The target is ribose-5-phosphate isomerase.

Target sequence: MNKVNKIFLGSDHNGFELKEKIKTWLTDWECEFEDMGAYKLNPQDDYPDFIKPVAQAVSENPKESRGIVLGFSGQGEAVVANRYRGVRAAVFYGEPQGVSEVGQKRTDKPKNMIVLSREDDDANVLAIAAGFISDNQAKEALKLWLEAPFRGEERHERRIKKIDL

Starting binder sequence: NDEERARLQRRLARLKKEMASLQERYKALAAAGDDEDTEGEKEQVELLMEITAREMAEVEAELQ

Predicted starting complex, target first:
């Protein structure tokens, strides 16, 4: 069974169809969720209208709430979400290919970026680039992200605390 | 009860199907070699297999 958190969903028209699929996956995984819109496909809608309610809900309970927001690139969605106190939004547009020279010195194998967003940064909102990834990539990323714990190391807690000072 | 047992059995069947798909994918990735592009995908599949195995064990325990 996946870890149970309250999950809030939001998307503009670019992520609408993927959001509807995500609801079926969350149901199959027996996760509790609330869809905060868009509730219909409207090519003229504006992403902040649907991301703000999600970010507000997560901001009210950042440790036990999660947000999943979707748009074309996910970047604007993360910008909106990160304006809310206690929200830590990470963008997913695919796992990176290759490793820099710095990364090669730190590890024999690449780290999974979705897992790192949880383990190191206690990310509580995931912004998904619906225009750039497949359904399977999104499904796998969400499964990993919802399962990965925050590690709770002192240095990470200290740094996270400074975000909202 | 019979309804809860049926729900758990359906969930286990779905998990078994997913595990088989992940195992096939892992075999294909292992056969393709160990470059940087393949290593990240192999790691992701390994993590998904670990999660799926844990979920299967939980359901199996509830069915006993």
């Amino acid at each position: 069974m996946n870890k149970v958190n309250k999950i809030f969903l939001g998307s503009d028209h670019n992520g609408f169809e993927l959001k509807e699929k995500i609801k079926t996956w969350l149901t199959d995984w027996e996760c509790e969720f609330e869809d905060m819109g868009a509730y219909k496909l409207n090519p003229q809608d504006d992403y902040p209208d649907f991301i703000k309610p999600v970010a507000q809900a997560v901001s009210e309970n950042p440790k036990e709430s999660r947000g999943i927001v979707l748009g074309f690139s996910g970047q604007g969605e993360a910008v909106v979400a990160n304006r809310y106190r206690g929200v830590r939004a990470a963008v997913f547009y695919g796992e990176p290919q290759g490793v820099s020279e710095v990364g090669q010195k730190r590890t024999d194998k690449p780290k999974n970026m979705i897992v790192l967003s949880r383990e190191d940064d206690d990310a509580n909102v995931l912004a998904i680039a619906a225009g750039f990834i497949s359904d399977n990539q999104a499904k796998e990323a969400l499964k990993l992200w919802l399962e990965a714990p925050f590690r709770g190391e002192e240095r990470h807690e200290r740094r996270i605390k400074k975000i909202d000072l | 009860n019979d309804e809860e047992r049926a729900r758990l059995q359906r969930r286990l069947a779905r998990l078994k199907k997913e595990m088989a798909s992940l195992q096939e994918r892992y075999k294909a990735l292992a056969a393709a070699g160990d470059d940087e592009d393949t290593e990240g995908e192999k790691e992701q599949v390994e993590l998904l297999m670990e999660i799926t195995a844990r979920e299967m064990a939980e359901v199996e325990a509830e069915l006993q």

Every structure and binding outcome here is a computed prediction, with no affinity measurement behind it.

In round 1, E36R likely makes the binder tighter than the starting design, and the variant becomes the template. Early in the binder's second helix, the glutamate hydrogen-bonds to target Q104, whereas the arginine only grazes target V99. So thin a contact does not explain the gain.

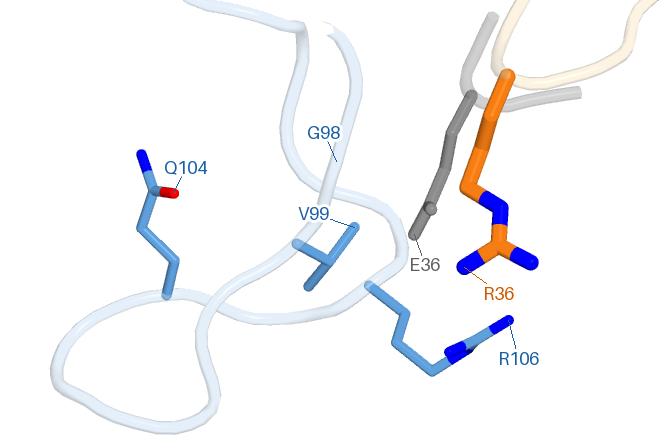
E36R near target G98, V99, Q104 and R106, with the old side chain gray, the new one orange and target residues blue. These views use one predicted model apiece and draw its polar contacts as dashes; some don't hold up in repeat predictions, and the text doesn't count them.

Round 2 sets G40T/E43N/T52D against the template, and the predicted advantage goes to the variant, which is carried forward. Along helix 2, T40 brushes target P110 and N112, while N43 trades a salt bridge with target K109 for hydrogen bonds to N112 and the P110 backbone. D52 gains a salt bridge to target K143 as binder E55 loses its own. Binder R36 and D37 also settle against the target loop. Any of the three mutations could be responsible.

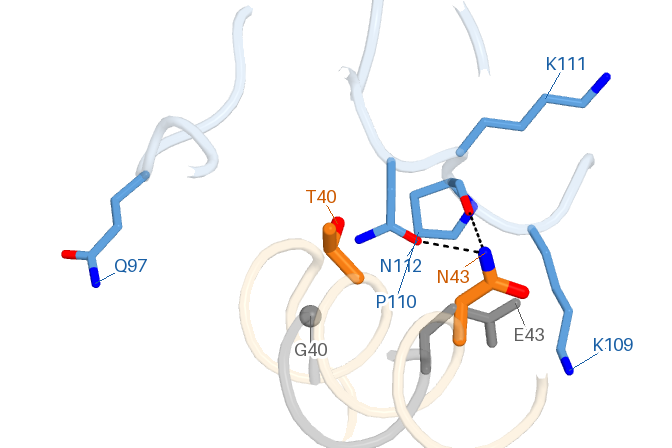
E43N and G40T with target Q97, K109, P110, K111 and N112.

In round 3, Q44V appears in the model to compromise binding severely, and is dropped. The glutamine, midway along helix 2, hydrogen-bonds to target E140 and rests against L144. With valine, no reliable bound arrangement emerges, so there are no new contacts to interpret.

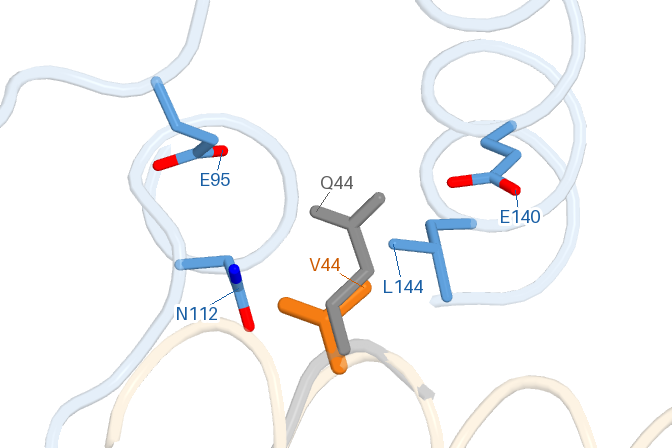
Q44V laid onto the earlier design's pose, with target E95, N112, E140 and L144.

Round 4's Q44I likely makes the binder far looser, so the template stands. Isoleucine meets target E95 instead of E140 and L144, the binder shifts, and its R36 and D37 lose loop contacts. Valine and isoleucine both branch at the beta carbon, which suggests that bulk near the backbone fits poorly here.

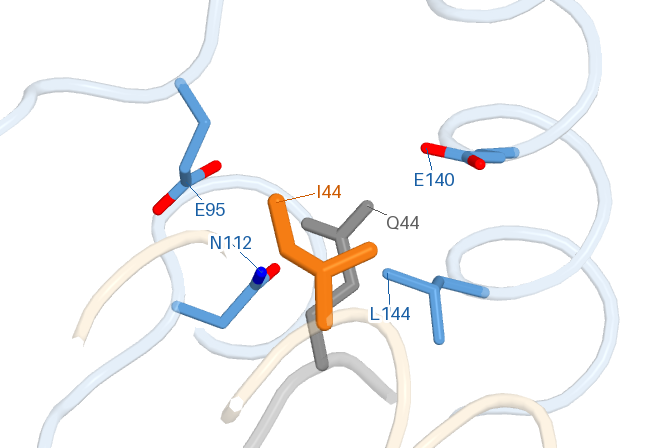
Q44I with target E95, N112, E140 and L144.

Round 5 compares R36L/Q44S/E62A with the template, which keeps its place by a wide predicted margin. The template's R36 lies against target V99 and P110 and hydrogen-bonds to the D108 backbone. Leucine, with no side-chain donor, simply leans on G98. S44 bonds to target N112 instead of E140, and position 62 stays clear of the target. The changes at 36 and 44 are both plausible causes.

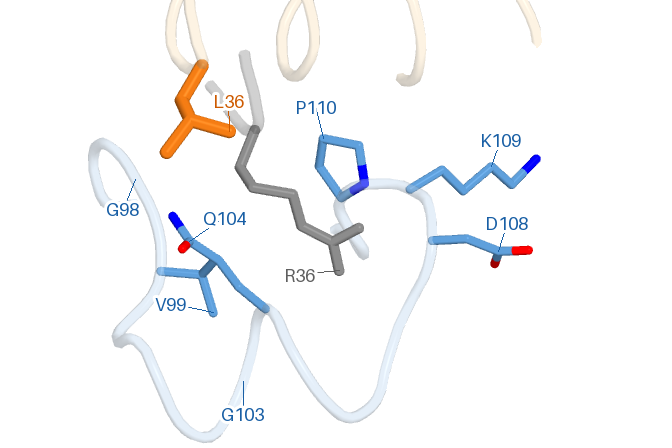
R36L with target G98, V99, G103, Q104, D108, K109 and P110.

In round 6, L22Y/E55D appears to boost computed binding and gives a new template. On helix 1, tyrosine reaches target K143 with a hydrogen bond that leucine cannot make. On helix 2, the shorter D55 keeps the bond to the target's M1 backbone but no longer crowds the like charge of E147. Either change may help, and binder R11 also gains a bond to the target's D28 backbone.

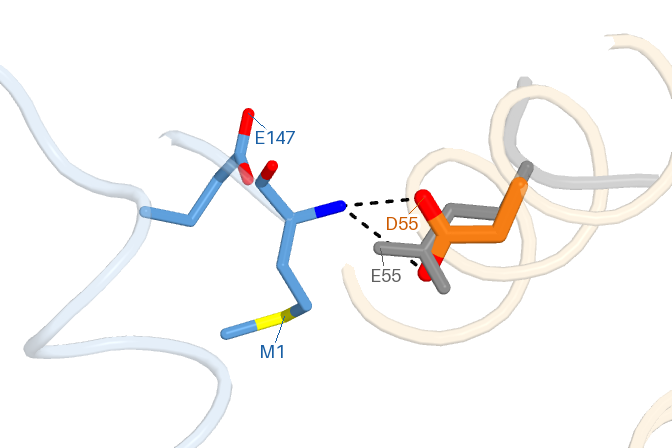
E55D with target M1 and E147.

Round 7's E39L/K42M likely tightens binding, and both helix 2 mutations are kept. L39 sits against target P110 as the glutamate did, and a hydrocarbon side chain plausibly suits the proline ring better. Position 42 makes no lasting contact in either form. Binder N43 loses its bond to the P110 backbone and E46 its salt bridge to target K109, so the contacts explain the gain only in part.

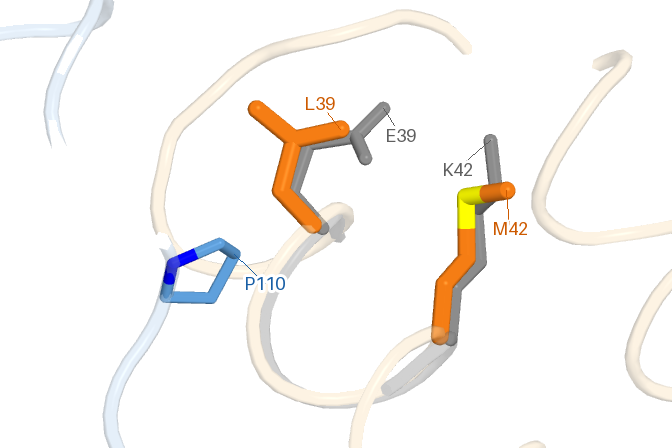
E39L and K42M with target P110.

In round 8, D34G versus the template is a predicted tie, and the aspartate stays. Glycine in the binder's connecting loop gives up the salt bridge to target R106, and binder R36 loses its bond to that residue's backbone. Meanwhile, binder N43 regains its bond to the target's P110 backbone. The salt bridge seems dispensable, or its loss is offset.

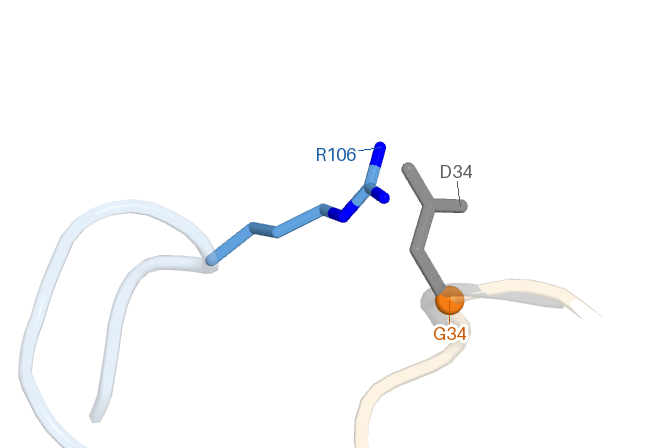
D34G with target R106.

In round 9, R14Y/N43L/I51W appears to compromise modelled binding badly and is discarded. Y14, on helix 1, forfeits a salt bridge to target D28. L43 touches target P110 and K111 but cannot hydrogen-bond to N112. Where I51 nestles among target K143, L144 and E147, tryptophan retains only E147, perhaps because it is too large. Binder Y22 and R36 also lose contacts, and no single mutation can be blamed.

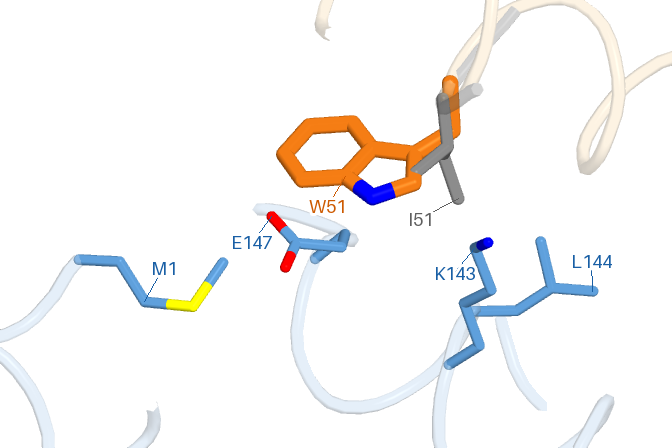
I51W with target M1, K143, L144 and E147.

Round 10's D2E/A61E likely leaves the binder neither tighter nor looser, and is not adopted. The positions lie near opposite ends of the binder chain and engage the target neither before nor after, which fits the result.

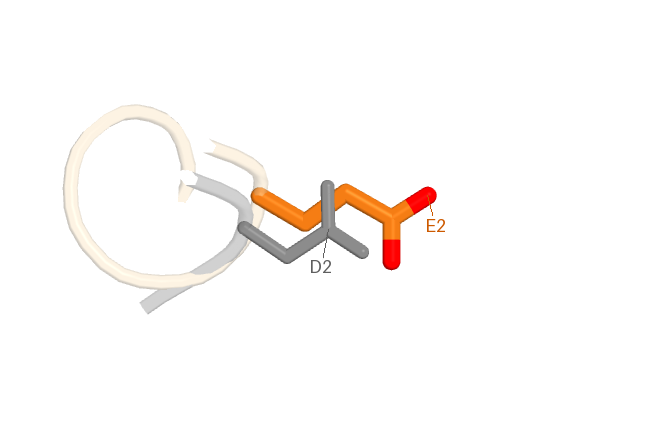
D2E, with no target residue close enough to be drawn.

Round 11 puts Q44A against the template for a predicted tie, so the glutamine remains. Alanine loses the hydrogen bond to target E140 and only skims N112 and L144. Binder T40 gains contact with target E95, while R36 leaves V99. The E140 bond therefore looks optional, and the valine and isoleucine results, though from an earlier template, more probably reflect their branched shape.

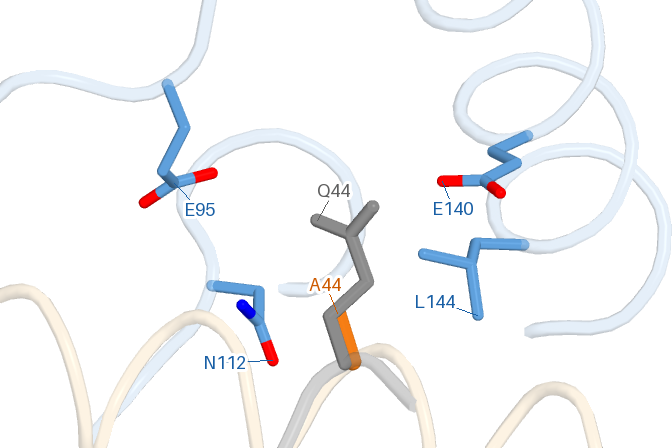
Q44A with target E95, N112, E140 and L144.

In round 12, D55N appears to weaken computed binding and is set aside. Asparagine is about the size of aspartate but uncharged, and the hydrogen bond to the target's M1 backbone disappears. Farther off, binder R14 loses target D28, and R36 loses the K105 and R106 backbone. A carboxylate may be the better acceptor here, helping to hold the whole helix in place.

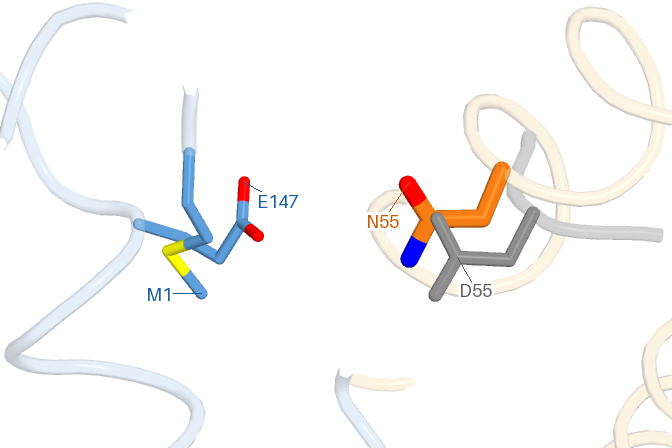
D55N with target M1 and E147.

Round 13's R36E/Q44S likely loosens binding, leaving the template unchanged. By now R36 lies against target V99 and R106 and hydrogen-bonds to the backbone of K105, R106 and D108. Glutamate cannot donate to backbone carbonyls and keeps only V99. S44 again turns to target N112, while binder T40 and N43 lose their bonds to it. Since alanine is tolerated at 44, the arginine's loss is the likelier cause, though serine is never tested alone.

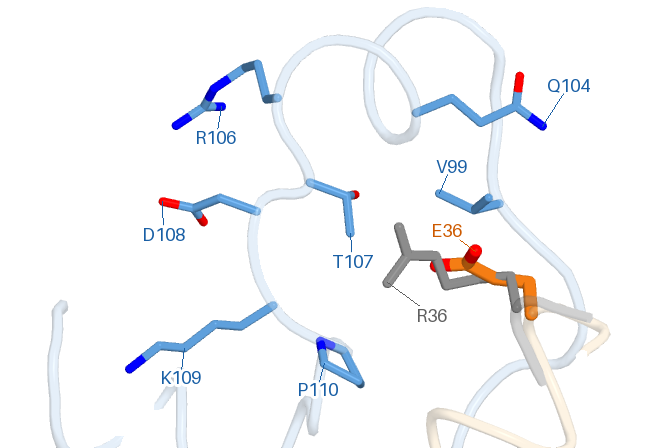
R36E with target V99, Q104, R106, T107, D108, K109 and P110.

In round 14, E18T/Y22F/R36L versus the template gives a large predicted advantage to the template, which is retained. On helix 1, T18 loses the salt bridge to target K143, and F22 lacks the hydroxyl that bonds to the same lysine. L36 touches target G98 and V99 without the arginine's backbone bonds. Binder contacts with target D28 and N112 also lapse, so the damage may well be cumulative.

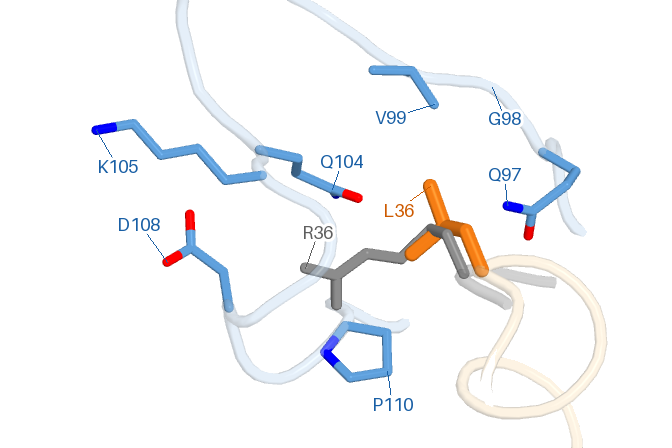
R36L with target Q97, G98, V99, Q104, K105, D108 and P110.

In round 15, D34E/R36N/D37E appears to reduce modelled binding and is not kept. E34 misses target R106, and N36, probably too short to replace arginine, only brushes Q97, V99 and Q104. E37 still meets target Q97 but lacks the aspartate's bond to the G98 backbone. Bonds to target D28 and N112 go too. The tie with D34G points toward positions 36 and 37 as the likelier causes.

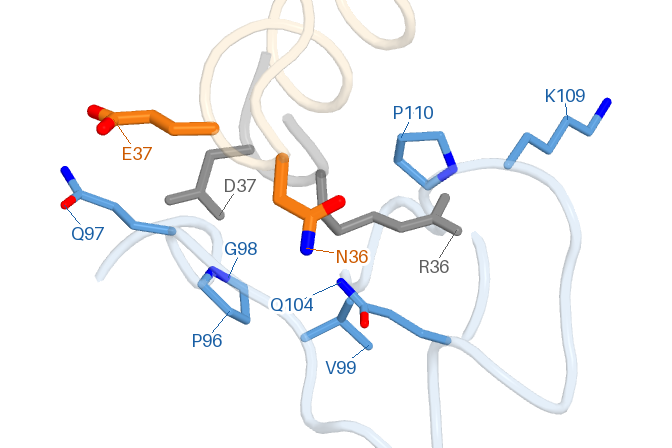
R36N and D37E with target P96, Q97, G98, V99, Q104, K109 and P110.

Round 16's R36E/D52T likely makes the binder far looser and is rejected. E36 merely grazes target G98, and T52 reduces the salt bridge with target K143 to a hydrogen bond. Binder Y22 also loses K143, while R14 and T40 lose their bonds to target D28 and N112. As in round 14, the design gives up both its hold on the loop and a charge partner for K143, which may explain the size of the drop.

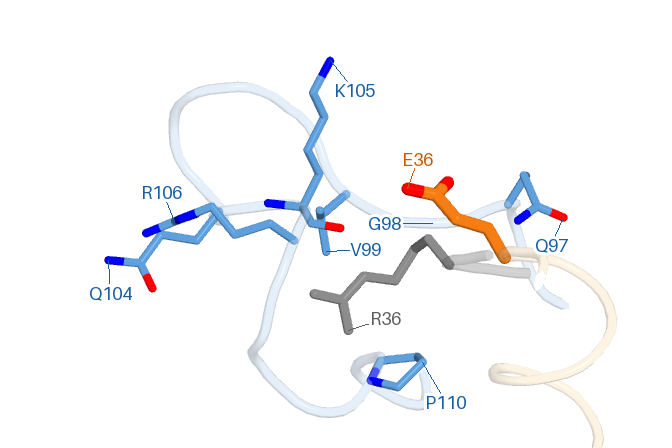
R36E with target Q97, G98, V99, Q104, K105, R106 and P110.

The best design is the template from round 7, carrying L22Y/E36R/E39L/G40T/K42M/E43N/T52D/E55D. It is predicted to bind far better than the starting design, with a confidently modelled interface.

Final binder sequence: NDEERARLQRRLARLKKEMASYQERYKALAAAGDDRDTLTEMNQVELLMEIDARDMAEVEAELQ

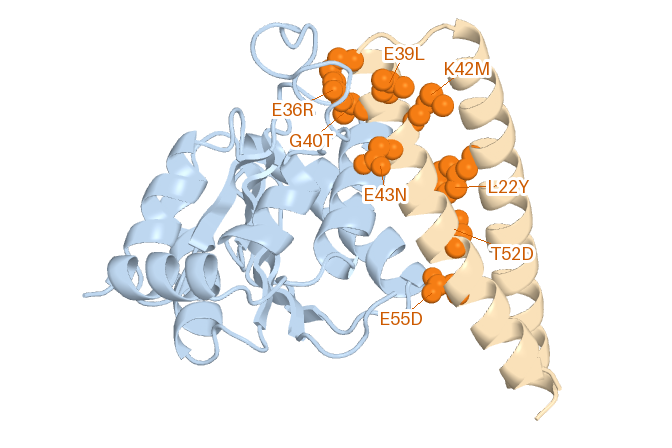
The whole final complex, with the target pale blue, the binder pale orange and side chains that differ from the start as orange spheres.

For this target, the predictions favor a hydrophobic strip ringed by polar contacts. Binder L47, L48 and I51 cover target L144 and its neighbors. Target K143 is met by acids at binder positions 18 and 52 and a tyrosine at 22, while an aspartate at 55 holds the target's M1 backbone. Binder arginines 7 and 11 pair with target E30, 14 with D28, 25 with E140 and 54 with E147, although none is tested alone.

Along the target loop, the models favor arginine at binder position 36, a long donor able to reach the K105 to D108 backbone. They also support aspartate at 37 for target G98, leucine at 39 for P110, and T40 and N43 for N112, though these are judged only in combinations. Position 44 accepts glutamine or alanine, and the tested changes at 2, 34 and 61 make little predicted difference.

The clearest things to avoid are beta-branched residues at 44 and asparagine in place of D55. Combinations that replace R36, remove partners of target K143 or put tryptophan at 51 are also all predicted to weaken binding.